# Side-chain swaps in a minibinder against a DNA polymerase beta domain

The binder covers a surface where exposed aromatic side chains lie among acidic groups. This surface belongs to the target, a DNA polymerase beta domain protein region from Syntrophomonadaceae, and the 66-residue minibinder meets it with two helices.

Target sequence: MAEGKGRADISDYRVLRRRLLGLEERKKERLYRLAWQRAVDVATMLKERYGAGEVYLYGSLAWGGFDEHSDIDLFVVGLAGEYWQAYIDAEAAASPFLVSVACAEDCTESLKAKVKEKGVRL

Starting binder: QTAAEQIEIAIRTFLRILRRLLRKLRRTGDGEDRREIRYLIRRSYIRMLPTIRRVRAEDRARRAAQ

This is the structural model for those sequences.
Amino acid sequence: MAEGKGRADISDYRVLRRRLLGLEERKKERLYRLAWQRAVDVATMLKERYGAGEVYLYGSLAWGGFDEHSDIDLFVVGLAGEYWQAYIDAEAAASPFLVSVACAEDCTESLKAKVKEKGVRL
Amino acid sequence: QTAAEQIEIAIRTFLRILRRLLRKLRRTGDGEDRREIRYLIRRSYIRMLPTIRRVRAEDRARRAAQ
């Protein structure tokens, strides 16, 4: 007989929900850490292979609100030639995250100012 | 890498960038941020113009040779 089929206790549901929230928080922390590492990897590759002078991280990864749908937003100064190929290599290095490579000459003055003030130089 | 391969790389990369920026635009509510995304879309298209012109010229030459 299934004598162990007791009534659901609200305190049991509360314990399980707390555990789930803790697991989700640790998952989010791991995603942030991995995305940041990928941003550094992309920046290193752009500097070494494509002559980038400066690379800054901006957007949600730098300023909060990063989630599984967010891009890694990179602002790049001095990218030498080969733009489409640099972008492909950046996408590969950022995997599994999406990446946006915004060259300085393609950005508004407002964005350039914000990145220089609040961006994270990589 | 051949000229045809370089054109394909540019086209495929541009279309991925465009799709990604359009999706980001749909998810973005702030007016300033939306203007910045639209500007990046325009700049990506401007970077694509030399490739578009080359493709059009090659298509014209092919038709003239038929």
């Amino acid at each position: 007989m299934a004598e162990g089929k007791g009534r659901a206790d609200i305190s049991d549901y509360r314990v399980l929900r707390r555990r789930l929230l803790g697991l989700e928080e640790r998952k989010k922390e791991r995603l942030y850490r991995l995305a940041w590492q990928r941003a550094v990897d992309v920046a290193t590759m752009l500097k070494e292979r494509y002559g980038a002078g400066e690379v800054y991280l901006y957007g949600s990864l730098a300023w909060g609100g990063f989630d599984e749908h967010s891009d890694i937003d990179l602002f790049v100064v001095g990218l030498a030639g080969e733009y489409w190929q640099a972008y492909i290599d950046a996408e590969a290095a950022a995997s599994p995250f999406l990446v946006s490579v915004a060259c300085a000459e393609d950005c508004t003055e407002s964005l350039k100012a914000k990145v220089k003030e609040k961006g994270v130089r990589l | 890498q051949t000229a045809a391969e370089q054109i394909e790389i540019a086209i495929r990369t541009f279309l991925r960038i465009l799709r990604r920026l359009l999706r980001k635009l749909r998810r973005t509510g702030d007016g300033e941020d939306r203007r910045e995304i639209r500007y990046l879309i325009r700049r990506s298209y401007i970077r694509m113009l030399p490739t578009i012109r080359r493709v059009r010229a090659e298509d014209r030459a092919r038709r003239a040779a038929q």

All structures and binding effects described here are computed, not measured. Each design is compared with the parent, the best design so far, and swaps always refer to binder positions.

## 1. K24M+E36R+R43A+R47I

Binder Lys24 pairs with target Asp73, Arg43 with Asp106, and Arg47 with Glu105 and Asp106, while Glu36 touches target Leu111. Predicted binding is greatly reduced, and no reliable complex emerges. Removing positive partners from an acidic surface is the likely cause.

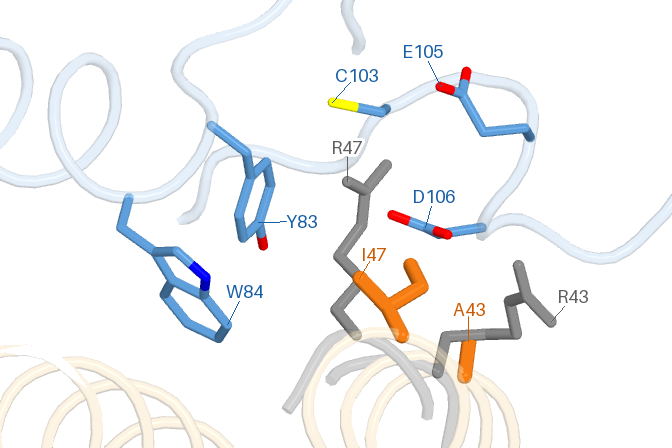
R47I and R43A, overlaid on the parent's pose near target Trp84, Glu105 and Asp106, with old side chains gray, new ones orange and target residues blue. These views use one predicted model apiece and draw its polar contacts as dashes; the text counts only contacts that most of the models share.

## 2. A10L+R16Y+R27N+L40K

Binder Ala10 and Leu40 touch target Trp84 and Asp106, respectively, and binder Arg16 and Arg27 pair with target Glu91 and Asp67. The set is predicted to be very harmful. Placement becomes uncertain, perhaps because neutral replacements cannot preserve the salt bridges.

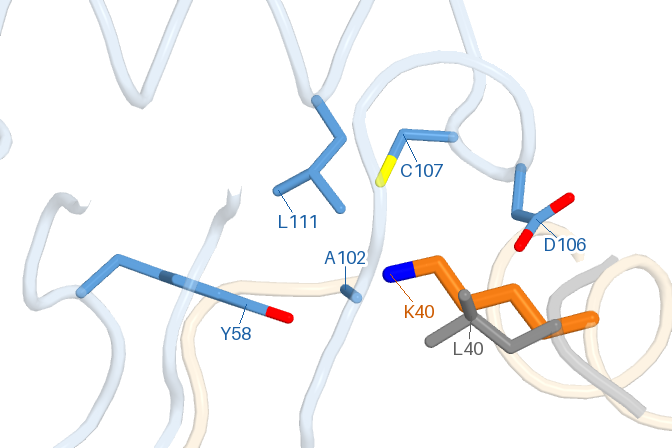
L40K, overlaid on the parent's pose near target Ala102, Asp106 and Leu111.

## 3. T13S+F14R+D33K+R47V

Binder Thr13, Phe14 and Arg47 surround target Trp84, and binder Asp33 pairs with target Lys114. This design is predicted to bind much more weakly and has no dependable pose. Lost packing, lost Arg47 salt bridges and repulsion from target Lys114 could all contribute.

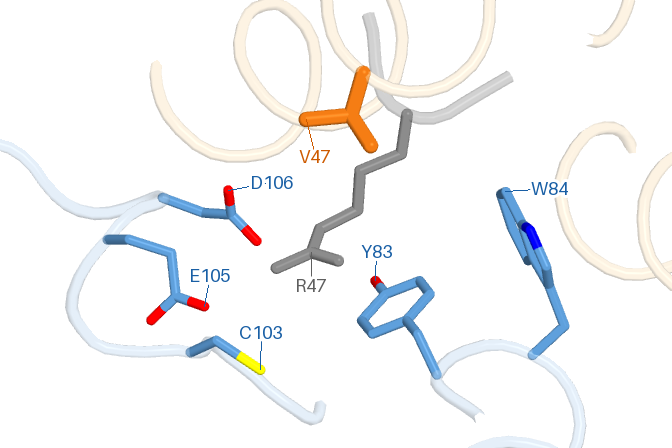
R47V, overlaid on the parent's pose near target Tyr83, Glu105 and Asp106.

## 4. F14Y+I17P+D33E

Binder Phe14 and Ile17 rest against target Trp84, Ile17 also meets target Tyr87, and Asp33 pairs with target Lys114. Predicted binding is reduced. Binder Tyr14 keeps the tryptophan contact, but Pro17 loses it and Glu33 only grazes the lysine. Proline, which lacks a backbone hydrogen-bond donor, may also strain the helix.

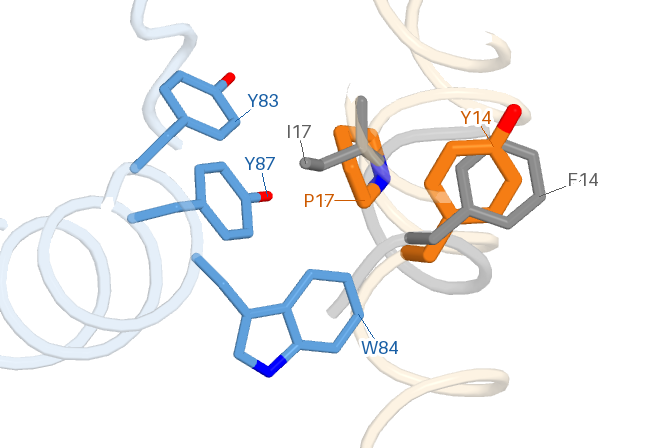
I17P and F14Y beside target Tyr83, Trp84 and Tyr87.

## 5. I9L+R43K+S44R

Binder Ile9 contacts target Trp84 and Ile88, Arg43 pairs with target Asp106, and Ser44 skims target Tyr83 and Trp84. The design is far inferior by the score. It cannot be placed reliably, so crowding by the long Arg44 is only a possible explanation.

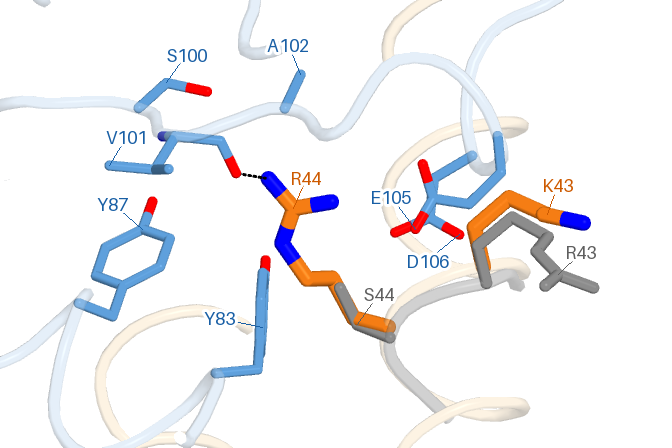
S44R and R43K near target Tyr83, Tyr87 and Asp106.

## 6. Q1S+A10S+R23L+R47Y

Binder Gln1 hydrogen-bonds to target Gln85, Ala10 touches target Trp84, and Arg47 bridges target Glu105 and Asp106. Binder Arg23 has no lasting partner. Predicted binding is sharply reduced, leaving the pose unresolved. Tyrosine's inability to replace the arginine's charge may be part of the reason.

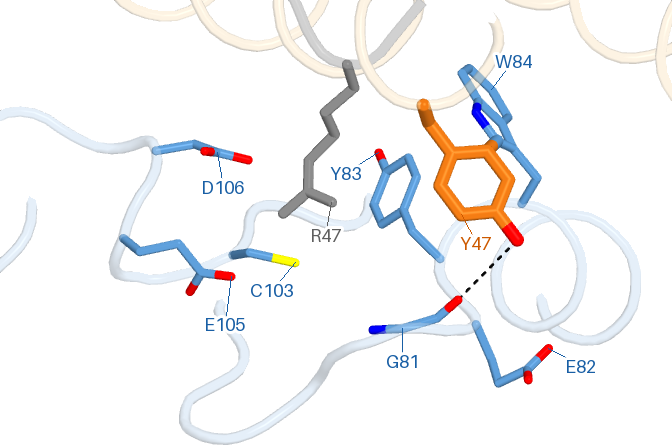
R47Y among target Tyr83, Trp84, Glu105 and Asp106.

## 7. F14V+D33E+E36I+M48Q

Binder Phe14 and Met48 contact target Trp84, while binder Asp33 and Glu36 meet target Lys114 and Leu111. The swaps are predicted to be strongly harmful. No trustworthy complex forms in the model, possibly because a small valine and a polar glutamine cover the tryptophan poorly.

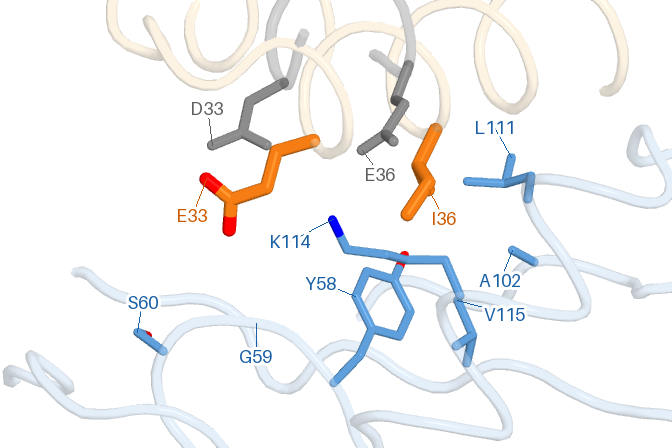
E36I and D33E near target Tyr58, Leu111 and Lys114.

## 8. E36K+Y39V+R47K

Binder Glu36 touches target Leu111, Tyr39 lies along target Asp106, Cys107 and Thr108, and Arg47 pairs with target Glu105 and Asp106. The design is predicted to bind far more weakly. Binder Lys47 keeps the salt bridges, but Lys36 and Val39 disengage and the pose shifts. This suggests that positions 36 and 39 help seat the second helix.

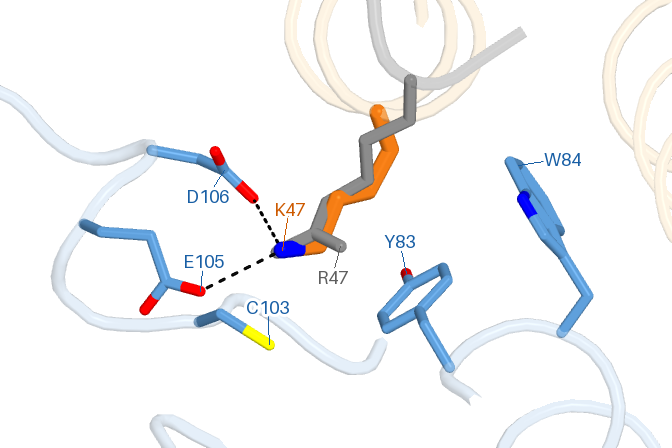
R47K beside target Tyr83, Trp84, Glu105 and Asp106.

## 9. R16A+D33N+L40I+R47K

Binder Arg16 and Asp33 pair with target Glu91 and Lys114, and binder Leu40 and Arg47 both reach target Asp106. Predicted binding is much reduced, with no settled arrangement. Neutralizing positions 16 and 33 plausibly weakens the charge pairing on both helices.

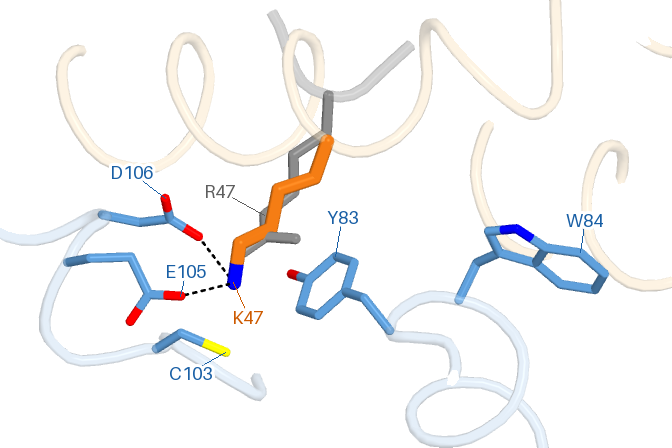
R47K with target Trp84, Cys103, Glu105 and Asp106.

## 10. R20K+R23I+R47W

Binder Arg20 reaches target Asp71, Glu91, Leu98 and the Val99 backbone. Binder Arg23 is unengaged, while Arg47 pairs with target Glu105 and Asp106. The result is markedly inferior by the score, and its geometry is uncertain. Lysine may not reproduce arginine's broad hydrogen bonding, and tryptophan offers no charge.

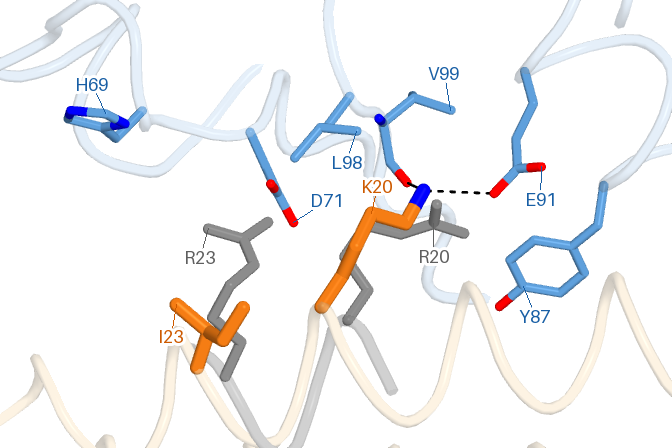
R20K and R23I near target Asp71, Glu91, Leu98 and Val99.

## 11. A10I+F14Y+R38Q

Binder Ala10 and Phe14 lie against target Trp84, and binder Arg38 makes no persistent contact. The design is predicted to bind much more tightly and becomes the parent, carrying all three swaps forward.

Binder Ile10 and Tyr14 still meet the tryptophan, and Gln38 stays free. Elsewhere, binder Glu36 gains a hydrogen bond to target Ser110, while binder Gln1 and Arg27 release target Gln85 and His69. The larger isoleucine probably covers the indole ring better, although no swap is tested alone.

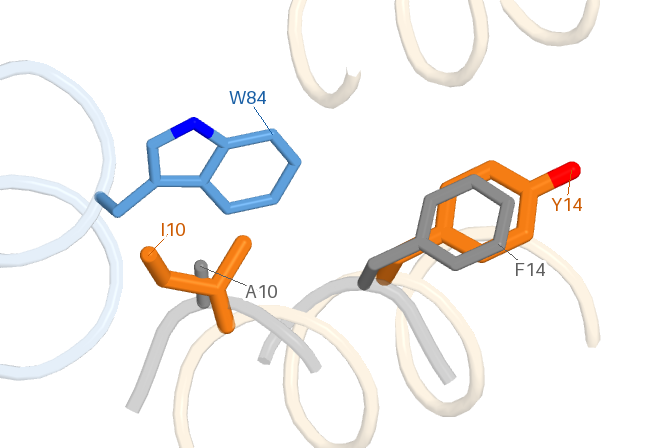
A10I and F14Y beside target Trp84.

## 12. R16D+R20Q+M48Q

Binder Arg16 and Arg20 both pair with target Glu91, and binder Met48 touches target Trp84. The combination is predicted to be severely harmful and yields no credible pose. Binder Asp16 likely repels the glutamate, while Gln20 cannot supply a compensating charge.

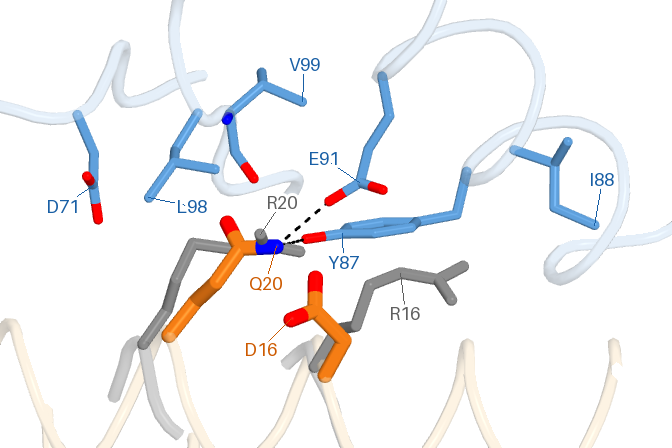
R20Q and R16D near target Asp71, Glu91 and Leu98.

## 13. Y14F+I17V+R35E+T51S

Binder Tyr14, Ile17 and Thr51 all contact target Trp84, and binder Arg35 brushes target Thr108. Predicted binding is greatly reduced. Binder Phe14 stays on the tryptophan, Val17 leaves it, and Ser51 keeps only a hydrogen bond to it. Binder Glu35 has no steady partner, and Glu36 loses its bond to the target Leu111 backbone. Thinner packing and added negative charge may both matter.

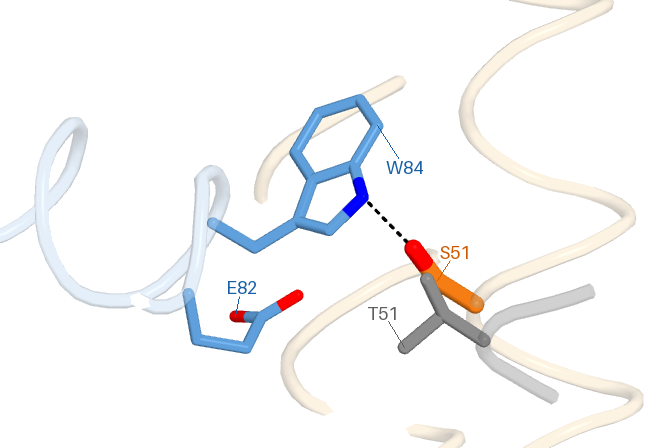
T51S beside target Glu82 and Trp84.

## 14. R23K+Y39L+R47Q

Binder Arg23 grazes target Leu98, Tyr39 covers target Asp106 through Thr108, and Arg47 bridges target Glu105 and Asp106. By the score, this design is far inferior. Its position is undetermined, plausibly because the second helix gives up both a ring and a charge.

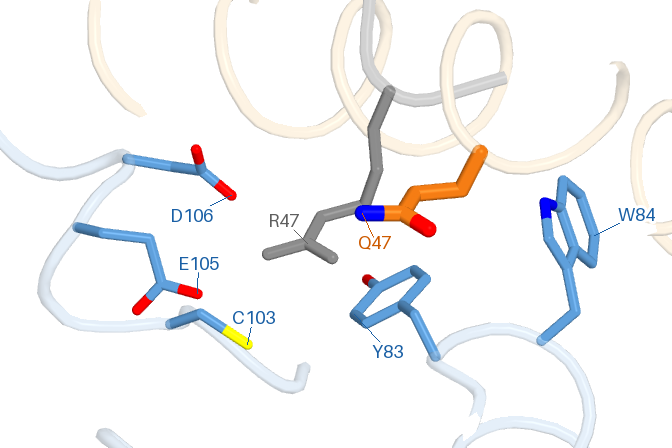
R47Q near target Tyr83, Glu105 and Asp106.

## 15. I9F+I17V+D33T+T51S

In the parent, Ile9 scarcely reaches target Ile88, Ile17 and Thr51 contact target Trp84, and Asp33 pairs with target Lys114. Predicted binding is improved, and all four swaps pass into the new parent.

Binder Phe9 spreads over target Trp84, Gln85 and Ile88. Binder Thr33 hardly touches target Lys114, but binder Glu32 now pairs with it. Binder Val17 and Ser51 shed tryptophan packing as in design 13, so the added ring may compensate, though its effect is not isolated.

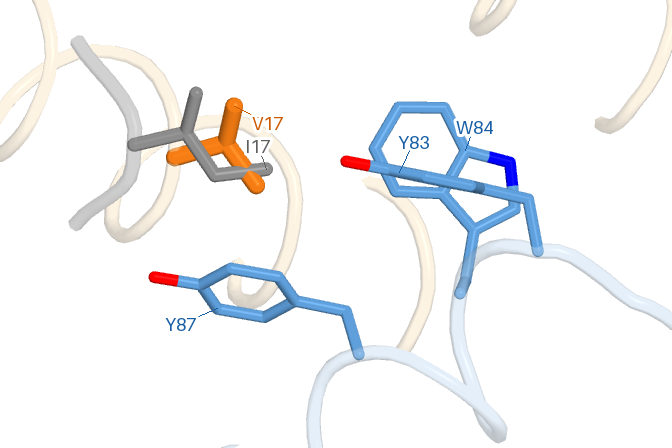
I17V beside target Tyr83, Trp84 and Tyr87.

## 16. K24V+R35K+M48Q

Binder Lys24 pairs with target Asp73, Arg35 skims target Thr108, and Met48 rests on target Trp84. The design is predicted to bind much more weakly, with no reliable placement. Losing a salt bridge along with a nonpolar contact is a likely reason.

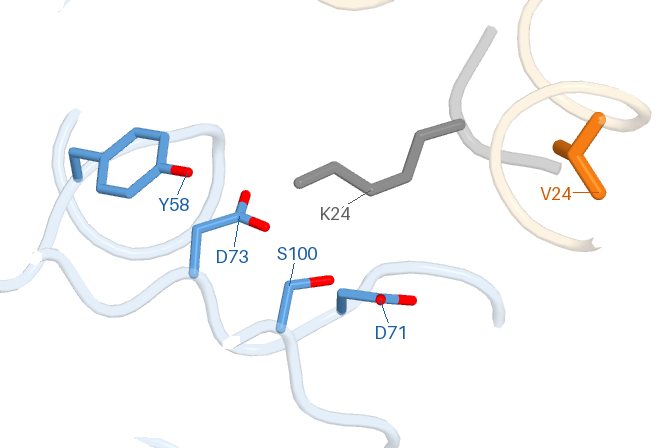
K24V, overlaid on the parent's pose near target Asp71 and Asp73.

## 17. Y14M+R23Q+R47M

Binder Tyr14 contacts target Trp84, Arg23 brushes target His69, and Arg47 pairs with target Glu105 and Asp106. These swaps are predicted to be highly harmful, and the complex is poorly defined. Methionine presumably replaces neither the flat ring nor the charged tip.

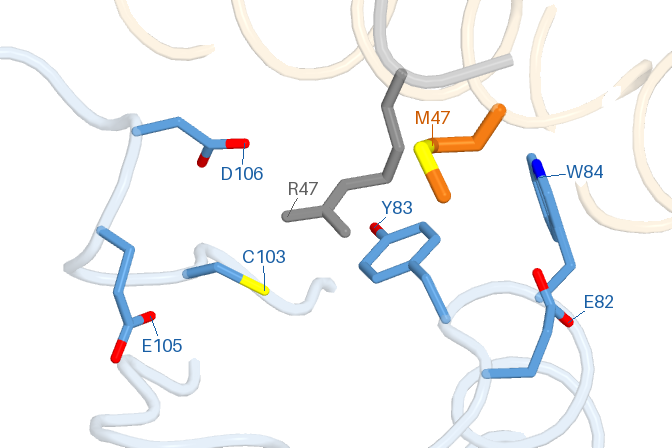
R47M among target Tyr83, Trp84, Glu105 and Asp106.

## What the predictions favor

Design 15 is the best overall and is predicted to bind far more tightly than the start, with a confidently modelled interface. It carries I9F+A10I+F14Y+I17V+D33T+R38Q+T51S.

Final binder: QTAAEQIEFIIRTYLRVLRRLLRKLRRTGDGETRREIQYLIRRSYIRMLPSIRRVRAEDRARRAAQ

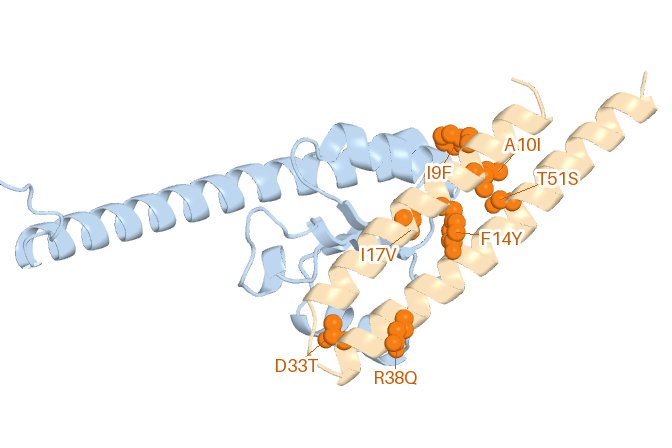
The final complex, with the target pale blue, the binder pale orange and side chains that differ from the start as orange spheres.

The predictions favor generous nonpolar coverage of target Trp84, Tyr87 and Ile88. The binder supplies rings at 9 and 14, branched side chains at 10, 13 and 17, methionine at 48, and a hydroxyl at 51 that hydrogen-bonds to the tryptophan.

Around this patch they favor complementary charges. Binder Arg16, Arg20, Lys24 and Arg27 pair with target Glu91, Asp71, Asp73 and Asp67, respectively. Binder Arg43 and Arg47 hold target Asp106, with Arg47 also reaching target Glu105. Binder Glu32 and Glu36 suit target Ser110 and Lys114, while binder Tyr39 and Leu40 cover the surface around target Asp106.

The predictions argue against removing these charges, shrinking position 39, or placing proline at 17 or glutamine at 48. Every design that replaces binder Arg47 fares much worse, even with lysine. Because swaps always come in groups, each of these preferences remains an inference.